Biochemist: The target is a cobalamin biosynthesis protein from Sneathiella, possibly just one domain: MKAFLGIGFRSDATLASFEDVYEKVNSGFHICGVATLSGKEKTPAFIQFISEMDVPVSVHSRESLGRFKTPSVTVKSVEIYGVSSVAEASALAAAGPSSRLCGKRQVSDDGMATAAIAMQRKTVGEV

The starting nanobody, numbered sequentially, is: DVQLQASGGGSVQAGGSLRLSCVASQNINSFVFMGWYRQVPGSQRERVALIGKLTTLYAGSVEGRFTISRDNAKNSIYLQMNNLKPEDSAVYYCRALGRSDYWGQGTQVTVSS

The two are predicted to dock like this:
């Protein structure tokens, strides 16, 4: 099963923020990609984190992510980007059509980063 | 399927040093992070230090005193602990984090005043 890690974060997030939230969401998933809001991928601490992950990174526009209904709503994300949850929406966008969120959205202990996992639609022959 | 063997614990006077070692049963480049955690009885495990292929990270309480390092050829990570304090006394655990979450057996560190 292929999983996608969606991450939302504040500009002052650190490598510790990303490692913490990754630890909280990681439950034996085969993470095939990391996704976030377009523009966020240029943040130095995020670049450090994805270089350790060594998987493809996808970026998604505010318009694309704004179409998703997500269980969680982050007030600042709605105010700034018009996106209810960058973590959940970007995970779903990366996992593709008919994907589903797995587990609970997690927040780093310092509150600077959020993460969610979405599972790609099962393919024929997978059990 | 991954085994992590931690060693190097022991007893030392305050101000002393110890070096912990952790040997993995497979290539450590397959993990996103490895690290050291510690736990006193009745408390949650706390992160002490993490090391990736490109980065390191320390808990504030040990920064400047502890150094994490890796040796890919020996599939090992190390924790050099200098200027030890009684509050550093704990069981120290090696962790490897990647697709799965692996923990080694603990090694006891005891620092007497």

Structural biologist: Every structure and every effect on binding here is a computational prediction, not a measurement.

Biochemist: In the binder's CDR2, Lys53, Leu54 and Thr55 hydrogen-bond through their backbones to target Glu52. Thr55 also bonds to it through its side chain and touches target Leu15. Does K53E+L54H+T55N make binding less effective?

Structural biologist: No, it is predicted to be about equally effective, so the starting design remains the template, our running best. His54 meets target Leu15 and Asn55 bonds to target Glu19, perhaps offsetting repulsion between Glu53 and target Glu52.

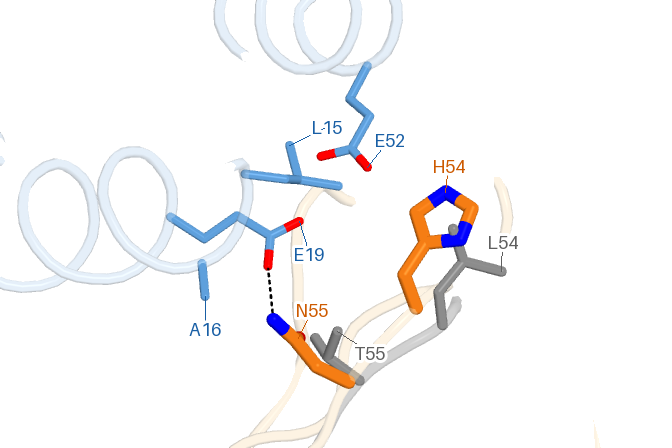
T55N and L54H near target Leu15, Glu19 and Glu52, with the old binder overlaid on the new pose (old side chains gray, new orange, target blue). These views use one predicted model apiece and draw its polar contacts as dashes; some don't hold up in repeat predictions, and the text doesn't count them.

Biochemist: Binder Leu50 touches target Glu19, Gly52 grazes target Glu52, and CDR3's Arg99 touches target His30. Does L50Y+G52V+R99S strengthen or weaken binding?

Structural biologist: It is predicted to weaken it greatly. No reliable pose emerges, so crowding by tyrosine or valine is only a guess.

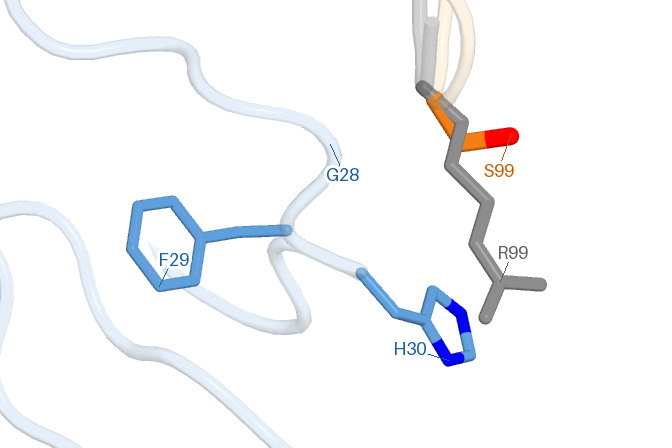
R99S overlaid on the earlier pose, near target Gly28, Phe29 and His30.

Biochemist: CDR1's Phe33 lies against target Glu19, Phe49 and Glu52, and CDR3's Leu97 against target Tyr22 and Glu23. Does F33Y+L97K+R99L damage the interface?

Structural biologist: Yes, predicted binding suffers badly, with no dependable placement. A hydroxyl at 33 or a charge at 97 may disrupt nonpolar packing.

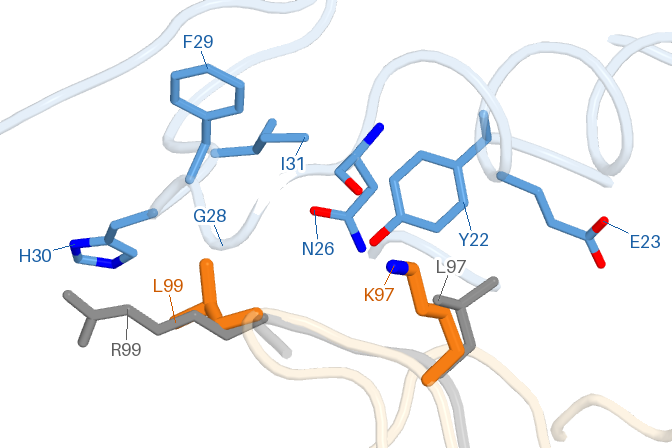
R99L and L97K overlaid on the earlier pose, near target Tyr22, Glu23 and His30.

Biochemist: Does L54R+T55F+L97Y, changing two binder contacts to target Glu52 and the leucine beside target Tyr22, make it less effective?

Structural biologist: Yes, far less, by prediction. The pose is uncertain, but phenylalanine cannot supply Thr55's side-chain hydrogen bond, which may matter.

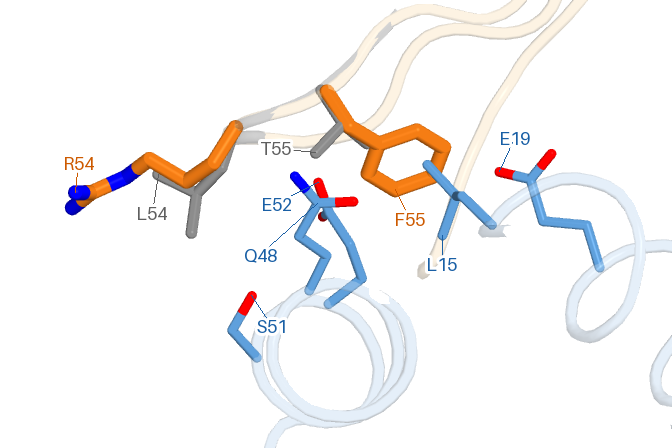
T55F and L54R overlaid on the earlier pose, near target Leu15, Ser51 and Glu52.

Biochemist: CDR1's Val32 touches target Glu52 and Met53, while Gly98's backbone bonds to target Tyr22 and Asn26. Which way does V32N+T55L+G98Y move binding?

Structural biologist: It is predicted to weaken sharply, without a credible pose. Making 32 polar and 55 nonpolar plausibly mismatches both sites.

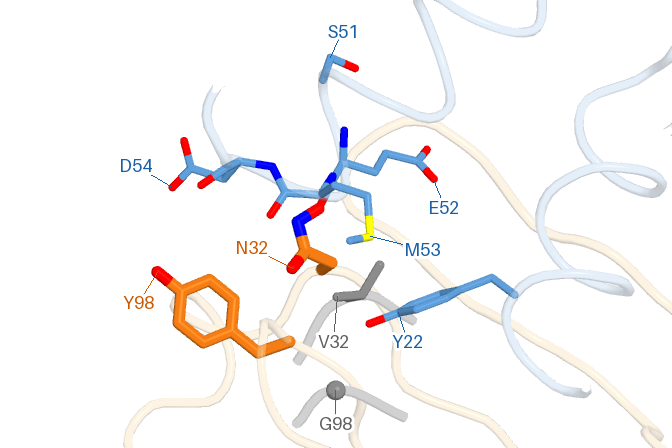
V32N and G98Y near target Tyr22, Glu52 and Met53.

Biochemist: Binder Asp101 has no steady contact. Does V32I+R99H+D101A, which also changes the residues beside target Met53 and His30, harm the interface?

Structural biologist: No, predicted binding benefits greatly, and this becomes the template. The pose shifts. Ile32 additionally reaches target Tyr22. His99 lies along the target's Gly28–His30 loop, hydrogen-bonding to Asn26, Gly28 and Phe29. Ala101 touches target Glu23, where aspartate would probably be repelled. Framework Arg47 switches its salt bridge from target Glu23 to Glu19, and Tyr37 loses its Glu23 bond. Any of the three mutations could contribute.

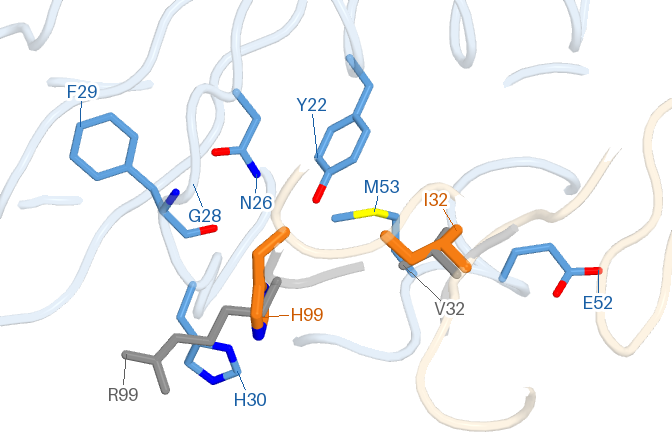
R99H and V32I near target Tyr22, Asn26, Gly28, Phe29, His30 and Met53.

Biochemist: Binder Lys53 and Thr55 still bond to target Glu52, Thr55 now touches target Gln48, and His99 holds the loop. Is K53I+T55V+H99Y less effective?

Structural biologist: Yes, predicted binding is far poorer. The binder docks differently: Ile53 has no steady partner, Val55 meets target Pro44 and Ile47, and Tyr99 meets target Val57 and Ser58. Losing threonine's hydroxyl and histidine's fit may release both anchors.

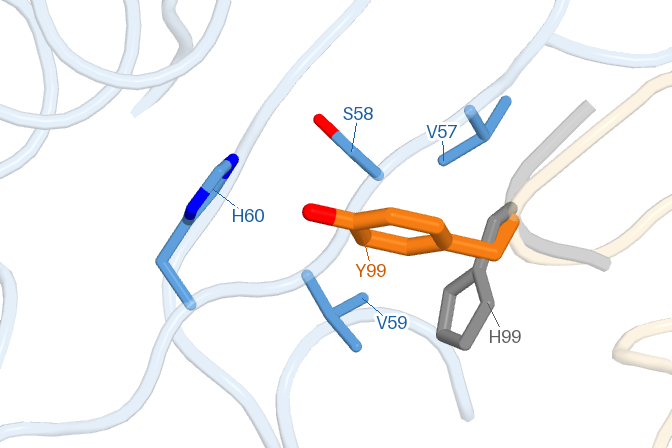
H99Y near target Val57 and Ser58, with the old binder overlaid on the new pose.

Biochemist: Gly98's backbone now bonds only to target Tyr22. Does T55G+G98S+H99N, again changing the binder's contacts to target Glu52 and the loop, strengthen or weaken binding?

Structural biologist: It is predicted to weaken it greatly. Ser98 keeps that bond, but Gly55 loses steady contact and Asn99 moves to target Tyr22, Ile31 and Val55. These new contacts apparently cannot replace the old.

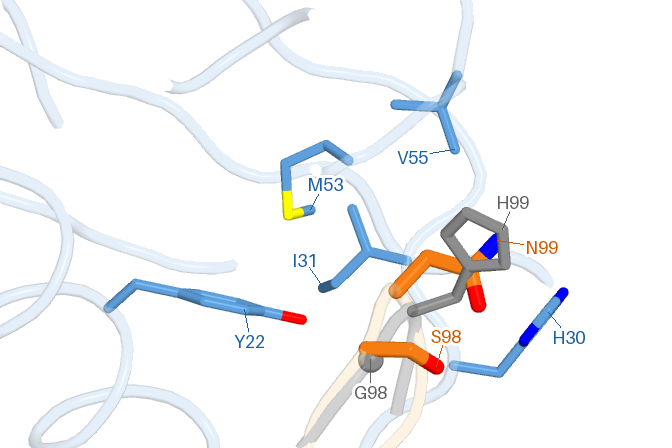
H99N and G98S near target Tyr22, Ile31 and Val55, with the old binder overlaid on the new pose.

Biochemist: Binder Leu50, Leu57 and Ala101 touch target Glu19, Ala16 and Glu23, respectively. Does L50M+L57P+A101S damage the interface?

Structural biologist: Yes, predicted binding suffers heavily. In a different pose, Met50 meets target Glu23, Pro57 disengages, and Ser101 only brushes the target loop. Proline may distort the CDR2 strand.

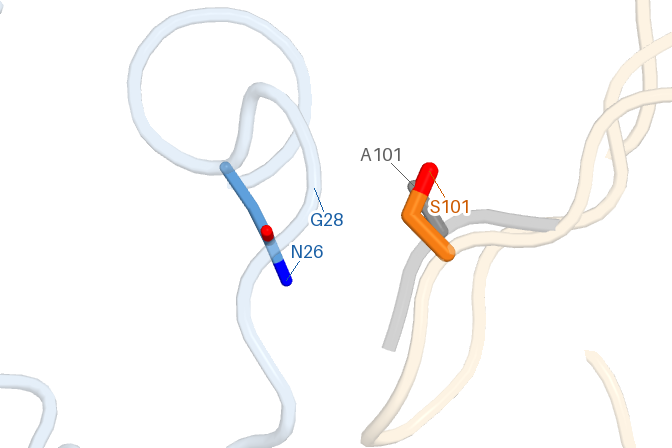
A101S near target Asn26 and Gly28, with the old binder overlaid on the new pose.

Biochemist: K53I+L57W+G98L changes the binder residues contacting target Glu52, Ala16 and Tyr22. Is it less effective?

Structural biologist: No, it is predicted to be more effective and becomes the template. Ile53 and Leu98 keep their backbone bonds, which need no particular side chain. Trp57 covers target Leu15 as well as Ala16, plausibly burying more nonpolar surface, though its effect isn't isolated. Binder Arg47 also gains a salt bridge to target Asp20, and Leu50 reaches Ala16.

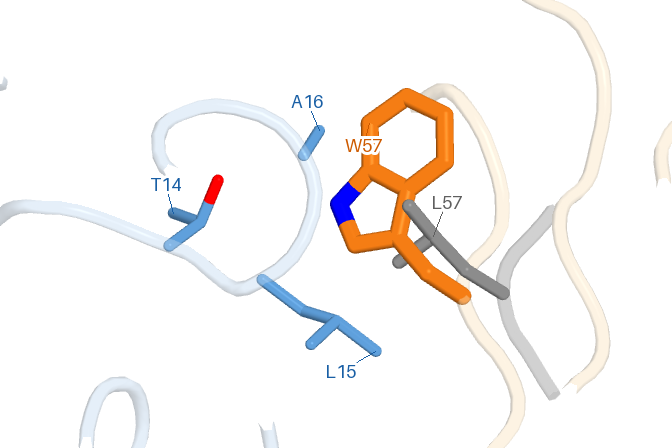
L57W near target Thr14, Leu15 and Ala16.

Biochemist: Binder Leu50 touches target Ala16 and Glu19, Leu54 contacts target Ser51 and Glu52, and Arg95 forms salt bridges with target Glu19 and Glu23. Is L50G+L54I+R95G stronger or weaker?

Structural biologist: Much weaker by prediction, with no trustworthy pose. The glycines remove packing and charge pairing, the likely cause.

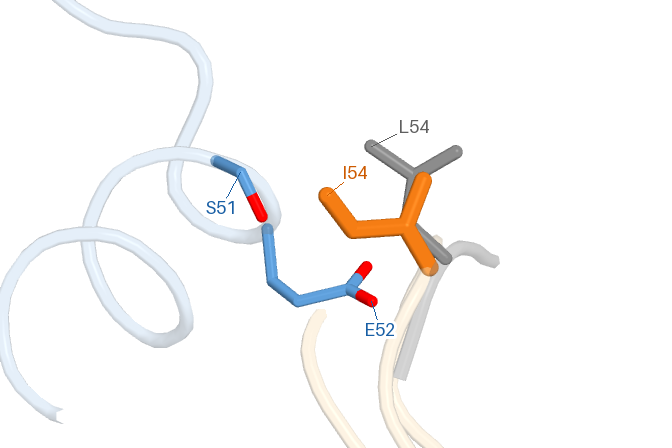
L54I overlaid on the earlier pose, near target Ser51 and Glu52.

Biochemist: Binder Leu97 sits against target Glu19, Tyr22 and Glu23, His99 against the loop, and Ala101 against Glu23. Does L97I+H99N+A101L hurt the interface?

Structural biologist: Yes, predicted binding suffers severely, and placement is uncertain. CDR3 may need a close shape match, since nonpolar side chains at 97 and 101 aren't enough.

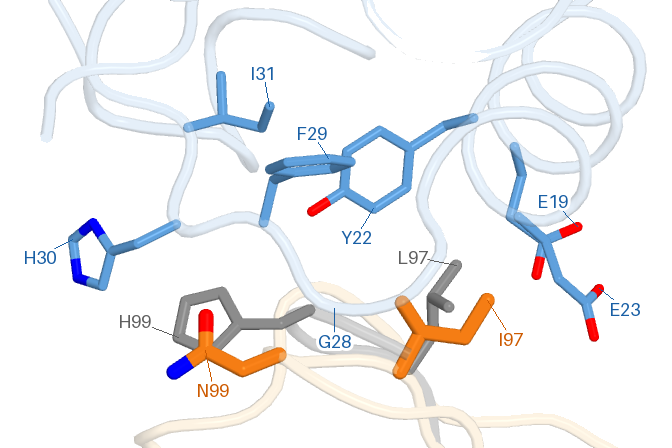
H99N and L97I overlaid on the earlier pose, near target Tyr22, Glu23 and His30.

Biochemist: Does L54R+L97R+L98Y, replacing the binder's leucines by target Ser51, Glu23 and Tyr22, make it less effective?

Structural biologist: Yes, far less in the prediction. Arg54 bonds to target Ser51 and Glu52, and Arg97 to target Asn26. However, Arg97 leaves target Glu19 and Tyr22, Tyr98 has no steady contact, and His99 loses two hydrogen bonds. A loosened CDR3 probably outweighs the gains.

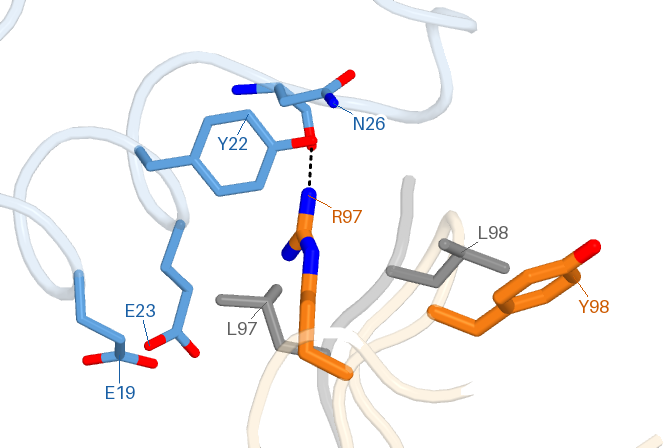
L97R and L98Y near target Glu19, Tyr22, Glu23 and Asn26.

Biochemist: Binder Ile32 and Leu97 both touch target Tyr22, while Thr56 skims target Leu15. Does I32Y+T56V+L97Y strengthen or weaken binding?

Structural biologist: It is predicted to weaken it greatly. No convincing pose appears; two added rings might overcrowd target Tyr22.

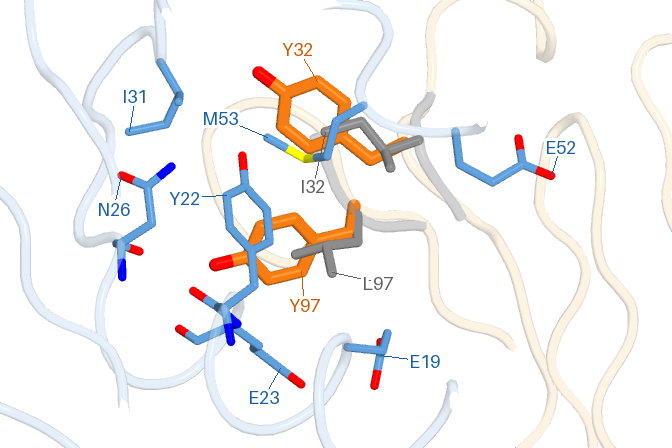
I32Y and L97Y overlaid on the earlier pose, near target Tyr22, Glu23 and Met53.

Biochemist: Binder Leu50 and Trp57 share target Ala16, and Arg95 pairs with two target glutamates. Does L50H+W57V+R95A damage the interface?

Structural biologist: Yes, predicted binding suffers badly. Without a reliable pose, I can only suspect lost nonpolar coverage and salt bridges.

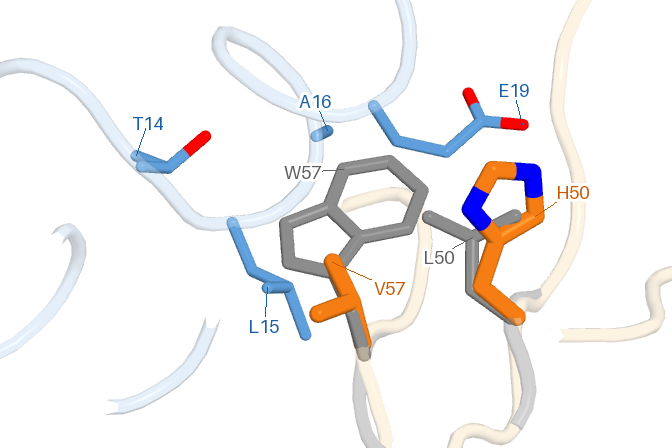
L50H and W57V overlaid on the earlier pose, near target Leu15, Ala16 and Glu19.

Biochemist: Binder Ile53 and Leu54 bond to target Glu52 through their backbones, while Ser100 has no steady partner. Is I53V+L54I+S100T less effective?

Structural biologist: No, predicted binding is about equal, and the template stays. Both bonds survive, probably explaining the tolerance, and Thr100 merely grazes the target loop.

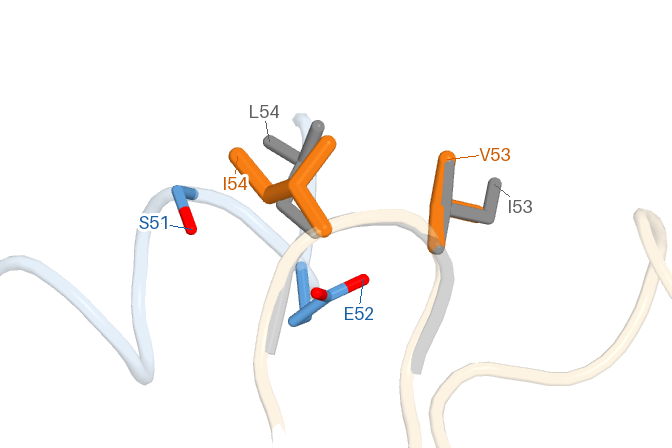
L54I and I53V near target Ser51 and Glu52.

Biochemist: Which design is best overall?

Structural biologist: The one carrying V32I+K53I+L57W+G98L+R99H+D101A, predicted to bind far better than the start: DVQLQASGGGSVQAGGSLRLSCVASQNINSFIFMGWYRQVPGSQRERVALIGILTTWYAGSVEGRFTISRDNAKNSIYLQMNNLKPEDSAVYYCRALLHSAYWGQGTQVTVSS

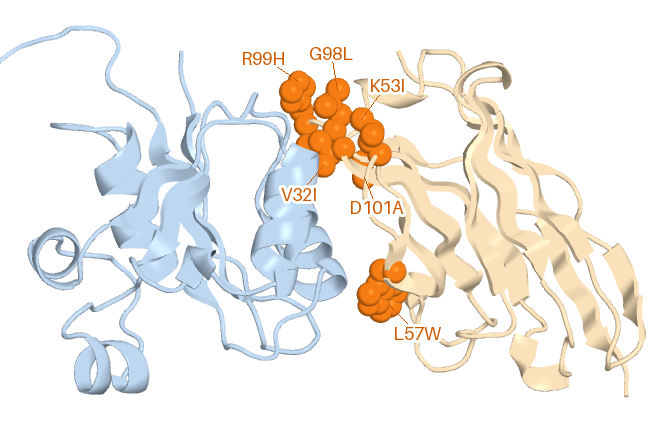
The final complex, target pale blue and binder pale orange, with side chains that differ from the start as orange spheres.

Biochemist: What does this target want from a binder?

Structural biologist: The predictions favor binder Arg47 and Arg95 against the target's acidic Glu19, Asp20 and Glu23, with small, uncharged Ala101 nearby. They favor nonpolar Ile32, Phe33, Leu50, Trp57 and Leu97 covering the target helices around Leu15, Ala16, Tyr22, Phe49 and Met53. His99 suits the target's Gly28–His30 loop, and position 55 prefers a small polar side chain, such as threonine bonding to target Glu52.

Positions 53, 54 and 98 bond through their backbones and allow some variation. Avoid replacing Leu50, Arg95, Leu97 or His99, removing the polar group at 55, or putting tyrosine at 98. Mutations always came in groups, so each preference is an inference.